# Side-chain swaps in a minibinder against a clostridial phosphoesterase

The target was a phosphoesterase from Clostridia.

Target sequence: MIKIGILSDSHGKDENIRKFVCEIEKKNIDLIFHLGDLKSDCEIIKKYTNKKIYSVLGNCDYMSSGNMDLLLNIEGIKFFLTHGHKYGVKYSLNNIYYKAKELNADVVLFGHTHSPFIIKEKDLEIINPGSLSFPRGKLGKSYAVITVNGNAFESFLYEI

Starting minibinder sequence: SKEKDRMLKKFEKSFVAMVKDGAPLTELLDFAEDMVKYVLNDVDEKVVEKVAAEAKKLVREMKKNKEDPKDAFAKVKKKIKKALANQ

Predicted structure:
Amino acid sequence: MIKIGILSDSHGKDENIRKFVCEIEKKNIDLIFHLGDLKSDCEIIKKYTNKKIYSVLGNCDYMSSGNMDLLLNIEGIKFFLTHGHKYGVKYSLNNIYYKAKELNADVVLFGHTHSPFIIKEKDLEIINPGSLSFPRGKLGKSYAVITVNGNAFESFLYEI
Amino acid sequence: SKEKDRMLKKFEKSFVAMVKDGAPLTELLDFAEDMVKYVLNDVDEKVVEKVAAEAKKLVREMKKNKEDPKDAFAKVKKKIKKALANQ
């Protein structure tokens, strides 16, 4: 069983990142996904934990080096990581949905909108962890957790 | 503060590069909004949203008038610095 902690849009708030790391240590998280804005906040995460971090560039990371998108296979589950800004996620999920289907992803993870949700559309789960710092949903400041066990996975949203 | 001035210099370079590279207006507006939220991360949310809206307006005006992106960013920076001074 592999547990994945997922955050986005942390916007340099050290105290919220510290709370996130405290939460994932309590939950025995194995891996961290940071979905951008800013990728440089991964350096803040590293001050508090040695867990492996996969990251993508947000819209405010324009001149930074790194991956705009990642496709990861974790125990047979394909994760498509993106900040989502290049796919117009503030206006529609259509482009990100079709890109995820093109990639044969099982899960697409995106940020940018600061609105947390989990939606299943056919064979694709679409997840936004919300913003660790500037929430726009009713959940407040949020993150997500995915547990992978064999070829199965389960997804959760948490408030910090 | 020196940290926020450093942030703004980095974001100016990114914004100018985005415009030079032909980024669509929607990407420029998203950048402006999120950059404001990042720099004003310690300011009241209602003030931040107002400054973000003003920044997006200035970016739209830049595109309409074919303004130099450095000049447009300078106007956005002025709004940000005013918000920091008034907290």

Binding was never measured; all structures and outcomes below are computational predictions.

## 1. D30Y+D34S

In binder helix 2, Asp30 formed a salt bridge with target Lys90 and hydrogen bonds with Asn59 and His112. Binder Asp34 touched target His11 and Cys60 and hydrogen-bonded to Asn59, close to the like-charged Asp37. The pair of swaps was predicted to weaken binding. The variant could not be placed reliably, so loss of the Asp30 network was only a possible cause.

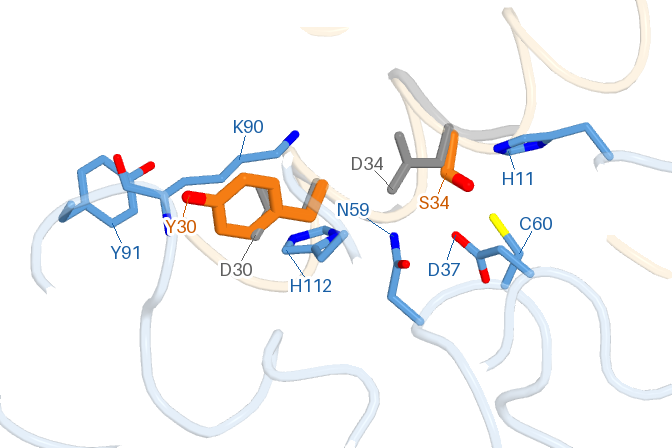
D30Y+D34S overlaid on the earlier pose near target Asn59, Lys90 and His112, with old side chains gray, new ones orange and target residues blue. These views use one predicted model apiece and draw its polar contacts as dashes; the text counts only contacts that most of the models share.

## 2. E45G

Glu45, in binder helix 3, only grazed target Pro135. Predicted affinity was essentially unchanged, and the starting sequence remained the working design. The variant's position on the target was uncertain, but so marginal a contact probably left little to lose.

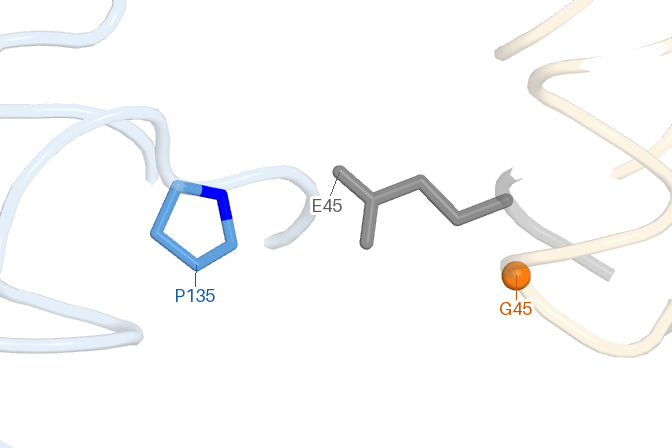
E45G beside target Pro135.

## 3. F11M+E33V

Binder Phe11, in helix 1, brushed target Leu38 and Cys60, while binder Glu33, in helix 2, formed salt bridges with target Lys90 and Arg136. Predicted affinity fell, and no dependable binding geometry emerged. Valine cannot pair with either positive charge, a plausible cause, although neither swap was tested alone.

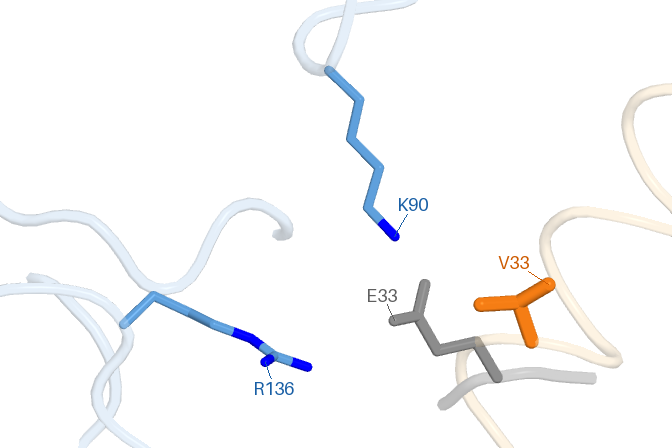
E33V with target Lys90 and Arg136.

## 4. D34Y

Binder Asp34 lay against target His11 and Cys60, near Asp37, and hydrogen-bonded to Asn59. Tyrosine was predicted to weaken binding. Its contacts could not be assigned with confidence. The swap removed a repulsive charge, but the ring may have been too large for the site.

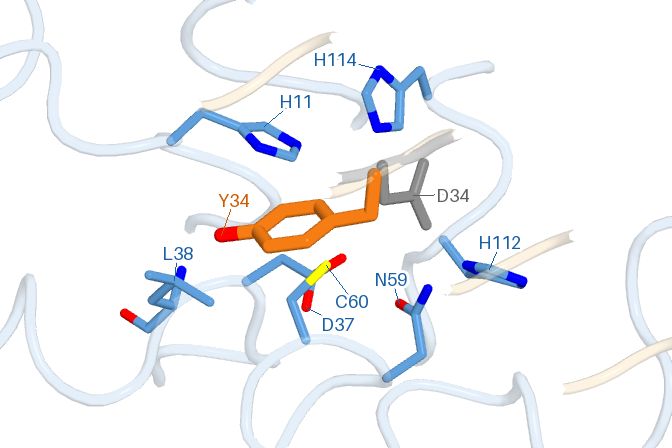
D34Y overlaid on the earlier pose among target His11, Asp37, Asn59 and Cys60.

## 5. D34S+K37M

Both helix 2 residues faced charges of their own sign: binder Asp34 sat near target Asp37, and binder Lys37 near target Arg136. Predicted affinity rose sharply, and this variant became the working design.

Binder Ser34 hydrogen-bonded to target Asp37 and Asn59, made a backbone hydrogen bond with His11 and touched Cys60. Binder Met37 lay against target His11, His114 and Phe134, and binder Phe11 settled onto target Cys60. The gain likely came from trading two repulsions for a small hydroxyl that suits a carboxylate and a flexible nonpolar chain that suits aromatic rings. The share of each swap was not resolved.

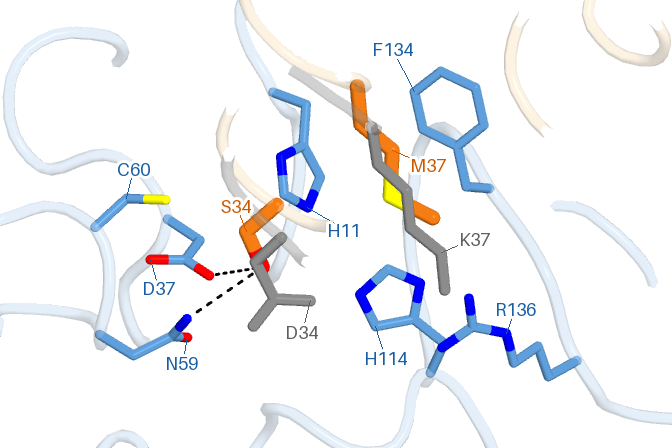
D34S+K37M with target His11, Asp37, Asn59, His114, Phe134 and Arg136.

## 6. T26F

Thr26, in binder helix 2, rested against target Tyr91. Phenylalanine lowered predicted affinity and was not kept. It still contacted Tyr91, but binder Ser34 lost its contact with target Cys60, suggesting that the larger side chain disturbed the seating of the helix.

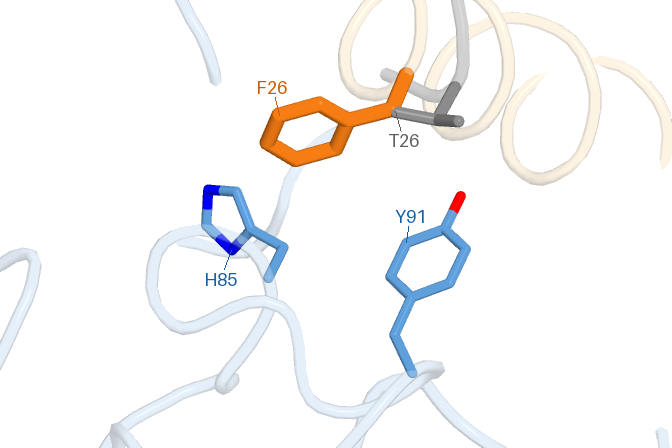
T26F near target His85 and Tyr91.

## 7. A23E+E49D

Neither Ala23, in a binder loop, nor Glu49, in helix 3, had a persistent contact with the target. Together the swaps were predicted to strengthen binding, and both entered the working design. Binder Glu23 lay against target Tyr62, and binder Asp49 formed a salt bridge with target Arg136. Either addition, or both, could have produced the gain.

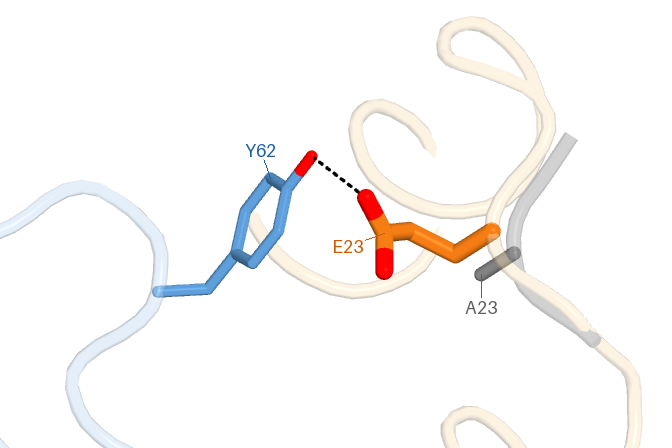
A23E beside target Tyr62.

## 8. Y38S

Tyr38, in binder helix 2, covered target His11, Gly12 and Leu38. With serine, predicted affinity rose, and the swap was carried forward. Binder Ser38 stayed in contact with target His11 and added a hydrogen bond to it. A short polar side chain apparently suited this histidine better than a broad ring did.

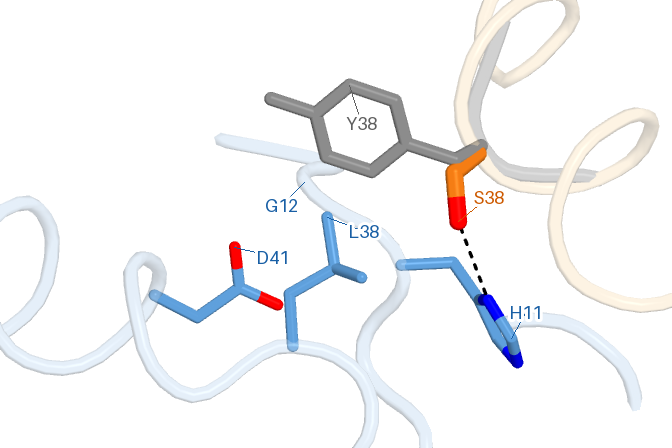
Y38S with target His11, Gly12 and Leu38.

## 9. D30T+N41R

Binder Asp30 engaged target Asn59, Lys90 and His112. Asn41, in the binder loop after helix 2, made backbone-mediated hydrogen bonds with target His11, Gly12 and Lys13 and touched Phe134. Predicted affinity fell steeply.

Binder Thr30 retained only a contact with target His112, while binder Arg41 touched target Gly12 and Lys13 and hydrogen-bonded only to the Gly12 backbone. The loss of the salt bridge and of hydrogen bonds across the two sites probably explained the fall.

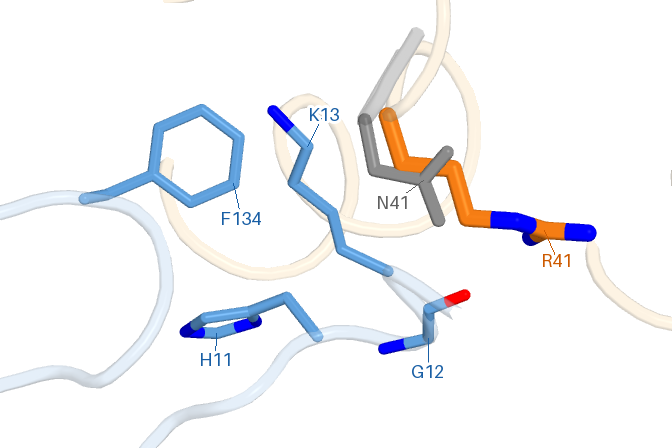
N41R with target His11, Gly12, Lys13 and Phe134.

## 10. K10R

Lys10, in binder helix 1, made glancing contact with target Ser64. Arginine left predicted affinity about level and was not adopted. It found no lasting partner, consistent with a position at the margin of the interface.

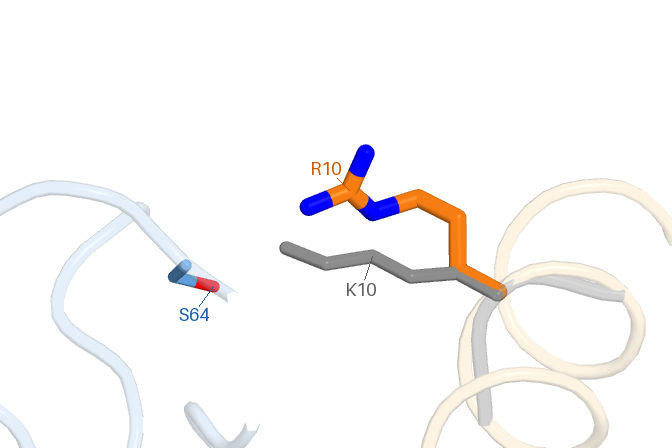
K10R near target Ser64.

## 11. E27V

Glu27, in binder helix 2, scarcely reached target His85. No clear change in binding was predicted, and the working design stood. Binder Val27 made no stable contact. A hydrogen bond appeared between binder Glu23 and target Tyr62, without evident net benefit.

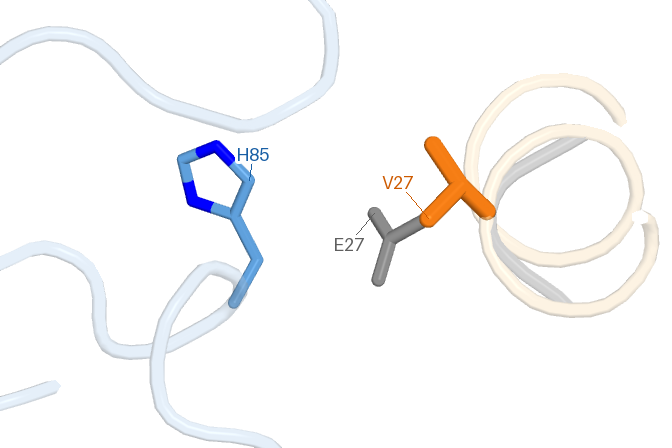
E27V near target His85.

## 12. D30Q+S34W

Binder Asp30 held the salt bridge to target Lys90, and binder Ser34 hydrogen-bonded with target His11, Asp37 and Asn59. The variant was predicted to weaken binding greatly.

Binder Gln30 hydrogen-bonded to target Lys90 but lacked the charge pairing. Binder Trp34 reached target His112 and His114, hydrogen-bonding to the former, but gave up the serine's hydrogen bonds. Binder Met37 also lost target His11 and His114, and binder Asn41 lost target Phe134, suggesting that the bulky indole displaced its neighbors.

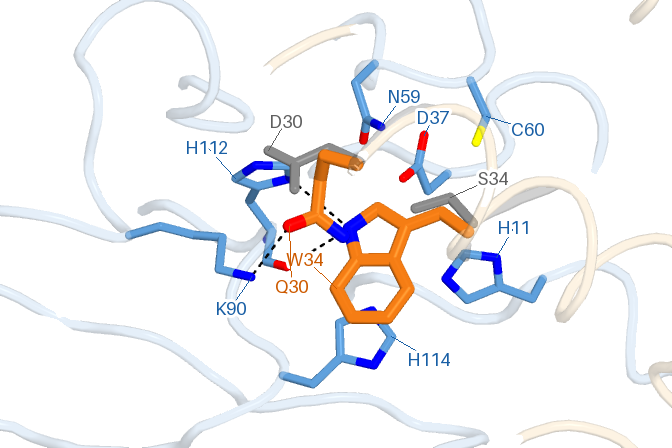
D30Q+S34W among target His11, Asp37, Lys90, His112 and His114.

## 13. K10S+A17Q

In binder helix 1, Lys10 skimmed target Ser64, and binder Ala17 sat against target Tyr62 and Met63. Predicted affinity held steady, and neither swap was retained. Binder Ser10 had no regular partner, while Gln17 kept the alanine's contacts, implying room for a longer side chain. Elsewhere, binder Glu23 gained a hydrogen bond to target Tyr62, and binder Val48 lost contact with target Phe134.

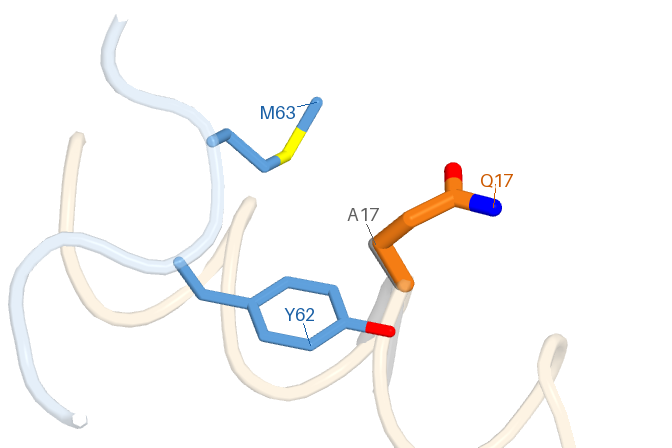
A17Q with target Tyr62 and Met63.

## 14. M18A+N41S

Met18, in binder helix 1, contacted target Tyr62, while binder Asn41 engaged target His11, Gly12, Lys13 and Phe134. Shortening both was predicted to weaken binding. Binder Ala18 still touched target Tyr62, but binder Ser41 kept only target Lys13. Lost hydrogen bonds, reduced nonpolar surface or both may have outweighed a new contact between binder Ser38 and target Leu38.

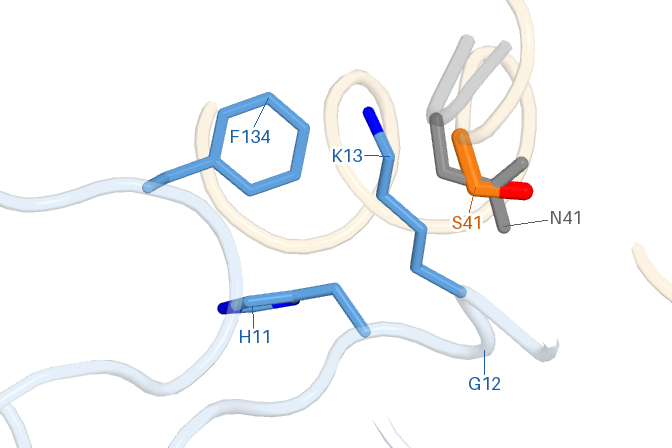
N41S beside target His11, Gly12, Lys13 and Phe134.

## 15. E45K

In the working design, binder Glu45 now leaned on target Phe134. Reversing its charge made little difference to predicted affinity, and glutamate stayed. Binder Lys45 had no consistent contact, and Val48 also parted from target Phe134, so these helix 3 contacts seemed dispensable.

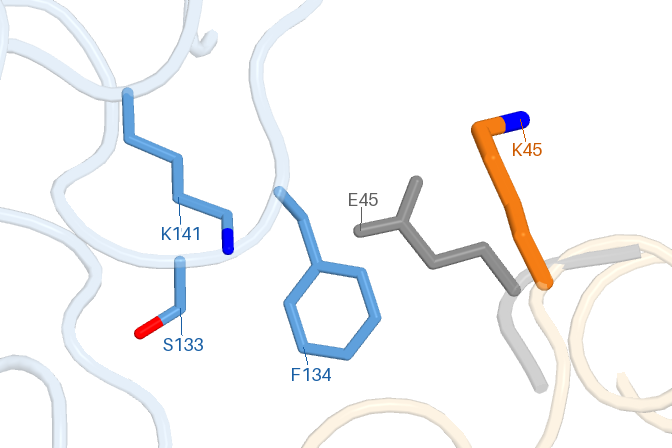
E45K near target Ser133, Phe134 and Lys141.

## 16. A17S

Binder Ala17 faced target Tyr62 and Met63. Serine was predicted to leave binding much as it was and was not carried forward. It kept both contacts, as glutamine had, suggesting tolerance of size and polarity here.

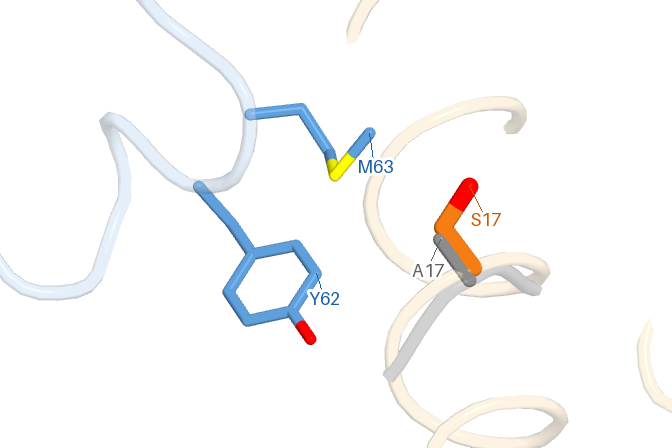
A17S with target Tyr62 and Met63.

## 17. S34T

Binder Ser34 hydrogen-bonded with target His11, Asp37 and Asn59 and touched Cys60. Predicted affinity fell with threonine. Binder Thr34 had the same neighbors but retained only the hydrogen bond to target Asn59. Its extra methyl group probably prevented the close fit available to serine.

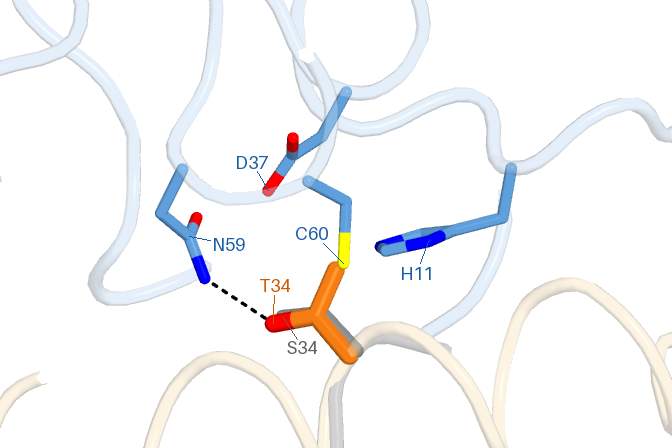
S34T among target His11, Asp37, Asn59 and Cys60.

## 18. M37E+S38Y

Binder Met37 lay against target His11, His114 and Phe134, and binder Ser38 hydrogen-bonded to target His11. A large fall in affinity was predicted.

Binder Glu37 kept target Phe134 and gained a salt bridge to Arg136 but left both histidines. Binder Tyr38 resumed its earlier contacts without the serine's hydrogen bond, and binder Asn41 lost its bond to the target Gly12 backbone. The comparison in variant 8 suggested that tyrosine caused part of the fall; loss of the methionine's packing may have added to it.

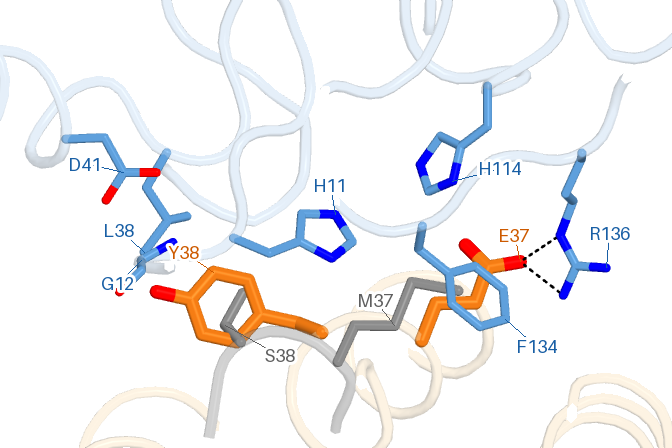
M37E+S38Y with target His11, Gly12, His114, Phe134 and Arg136.

## Final design and interface preferences

The best design was variant 8, carrying A23E+D34S+K37M+Y38S+E49D. Its interface was modelled with confidence, and its predicted affinity was far above that of the starting design.

Final sequence: SKEKDRMLKKFEKSFVAMVKDGEPLTELLDFAESMVMSVLNDVDEKVVDKVAAEAKKLVREMKKNKEDPKDAFAKVKKKIKKALANQ

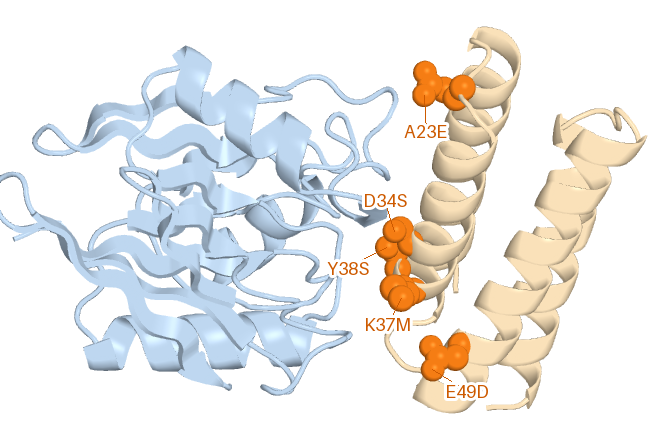
The whole final complex, with the target pale blue, the binder pale orange and side chains that differ from the start as orange spheres.

The predictions favored an interface carried by binder helix 2 and the following loop. Serine was preferred at binder position 34, facing target Asp37 and Asn59, and at position 38, facing target His11. Between them, nonpolar Met37 suited the rings of target His11, His114 and Phe134, although it was never tested alone. The predictions also favored keeping binder Asp30 and Glu33 as acids opposite target Lys90 and Arg136, and binder Asn41 as a partner for the target backbone, again on the evidence of paired swaps.

Around this core, binder Phe11 and Phe31 met target Cys60, and binder Ala17, Met18, Asp21 and Glu23 surrounded target Tyr62. A23E+E49D was favored as a pair, though the Asp49 salt bridge was not among the final contacts. Binder positions 10, 17, 27 and 45 tolerated the swaps tried.

The predictions argued against placing like charges near target Asp37 and Arg136, aromatic bulk at binder positions 26, 34 and 38, and even threonine's extra methyl at position 34. Overall, they favored small hydrogen-bonding side chains beside a flexible nonpolar one, with the helix 2 salt bridges left intact.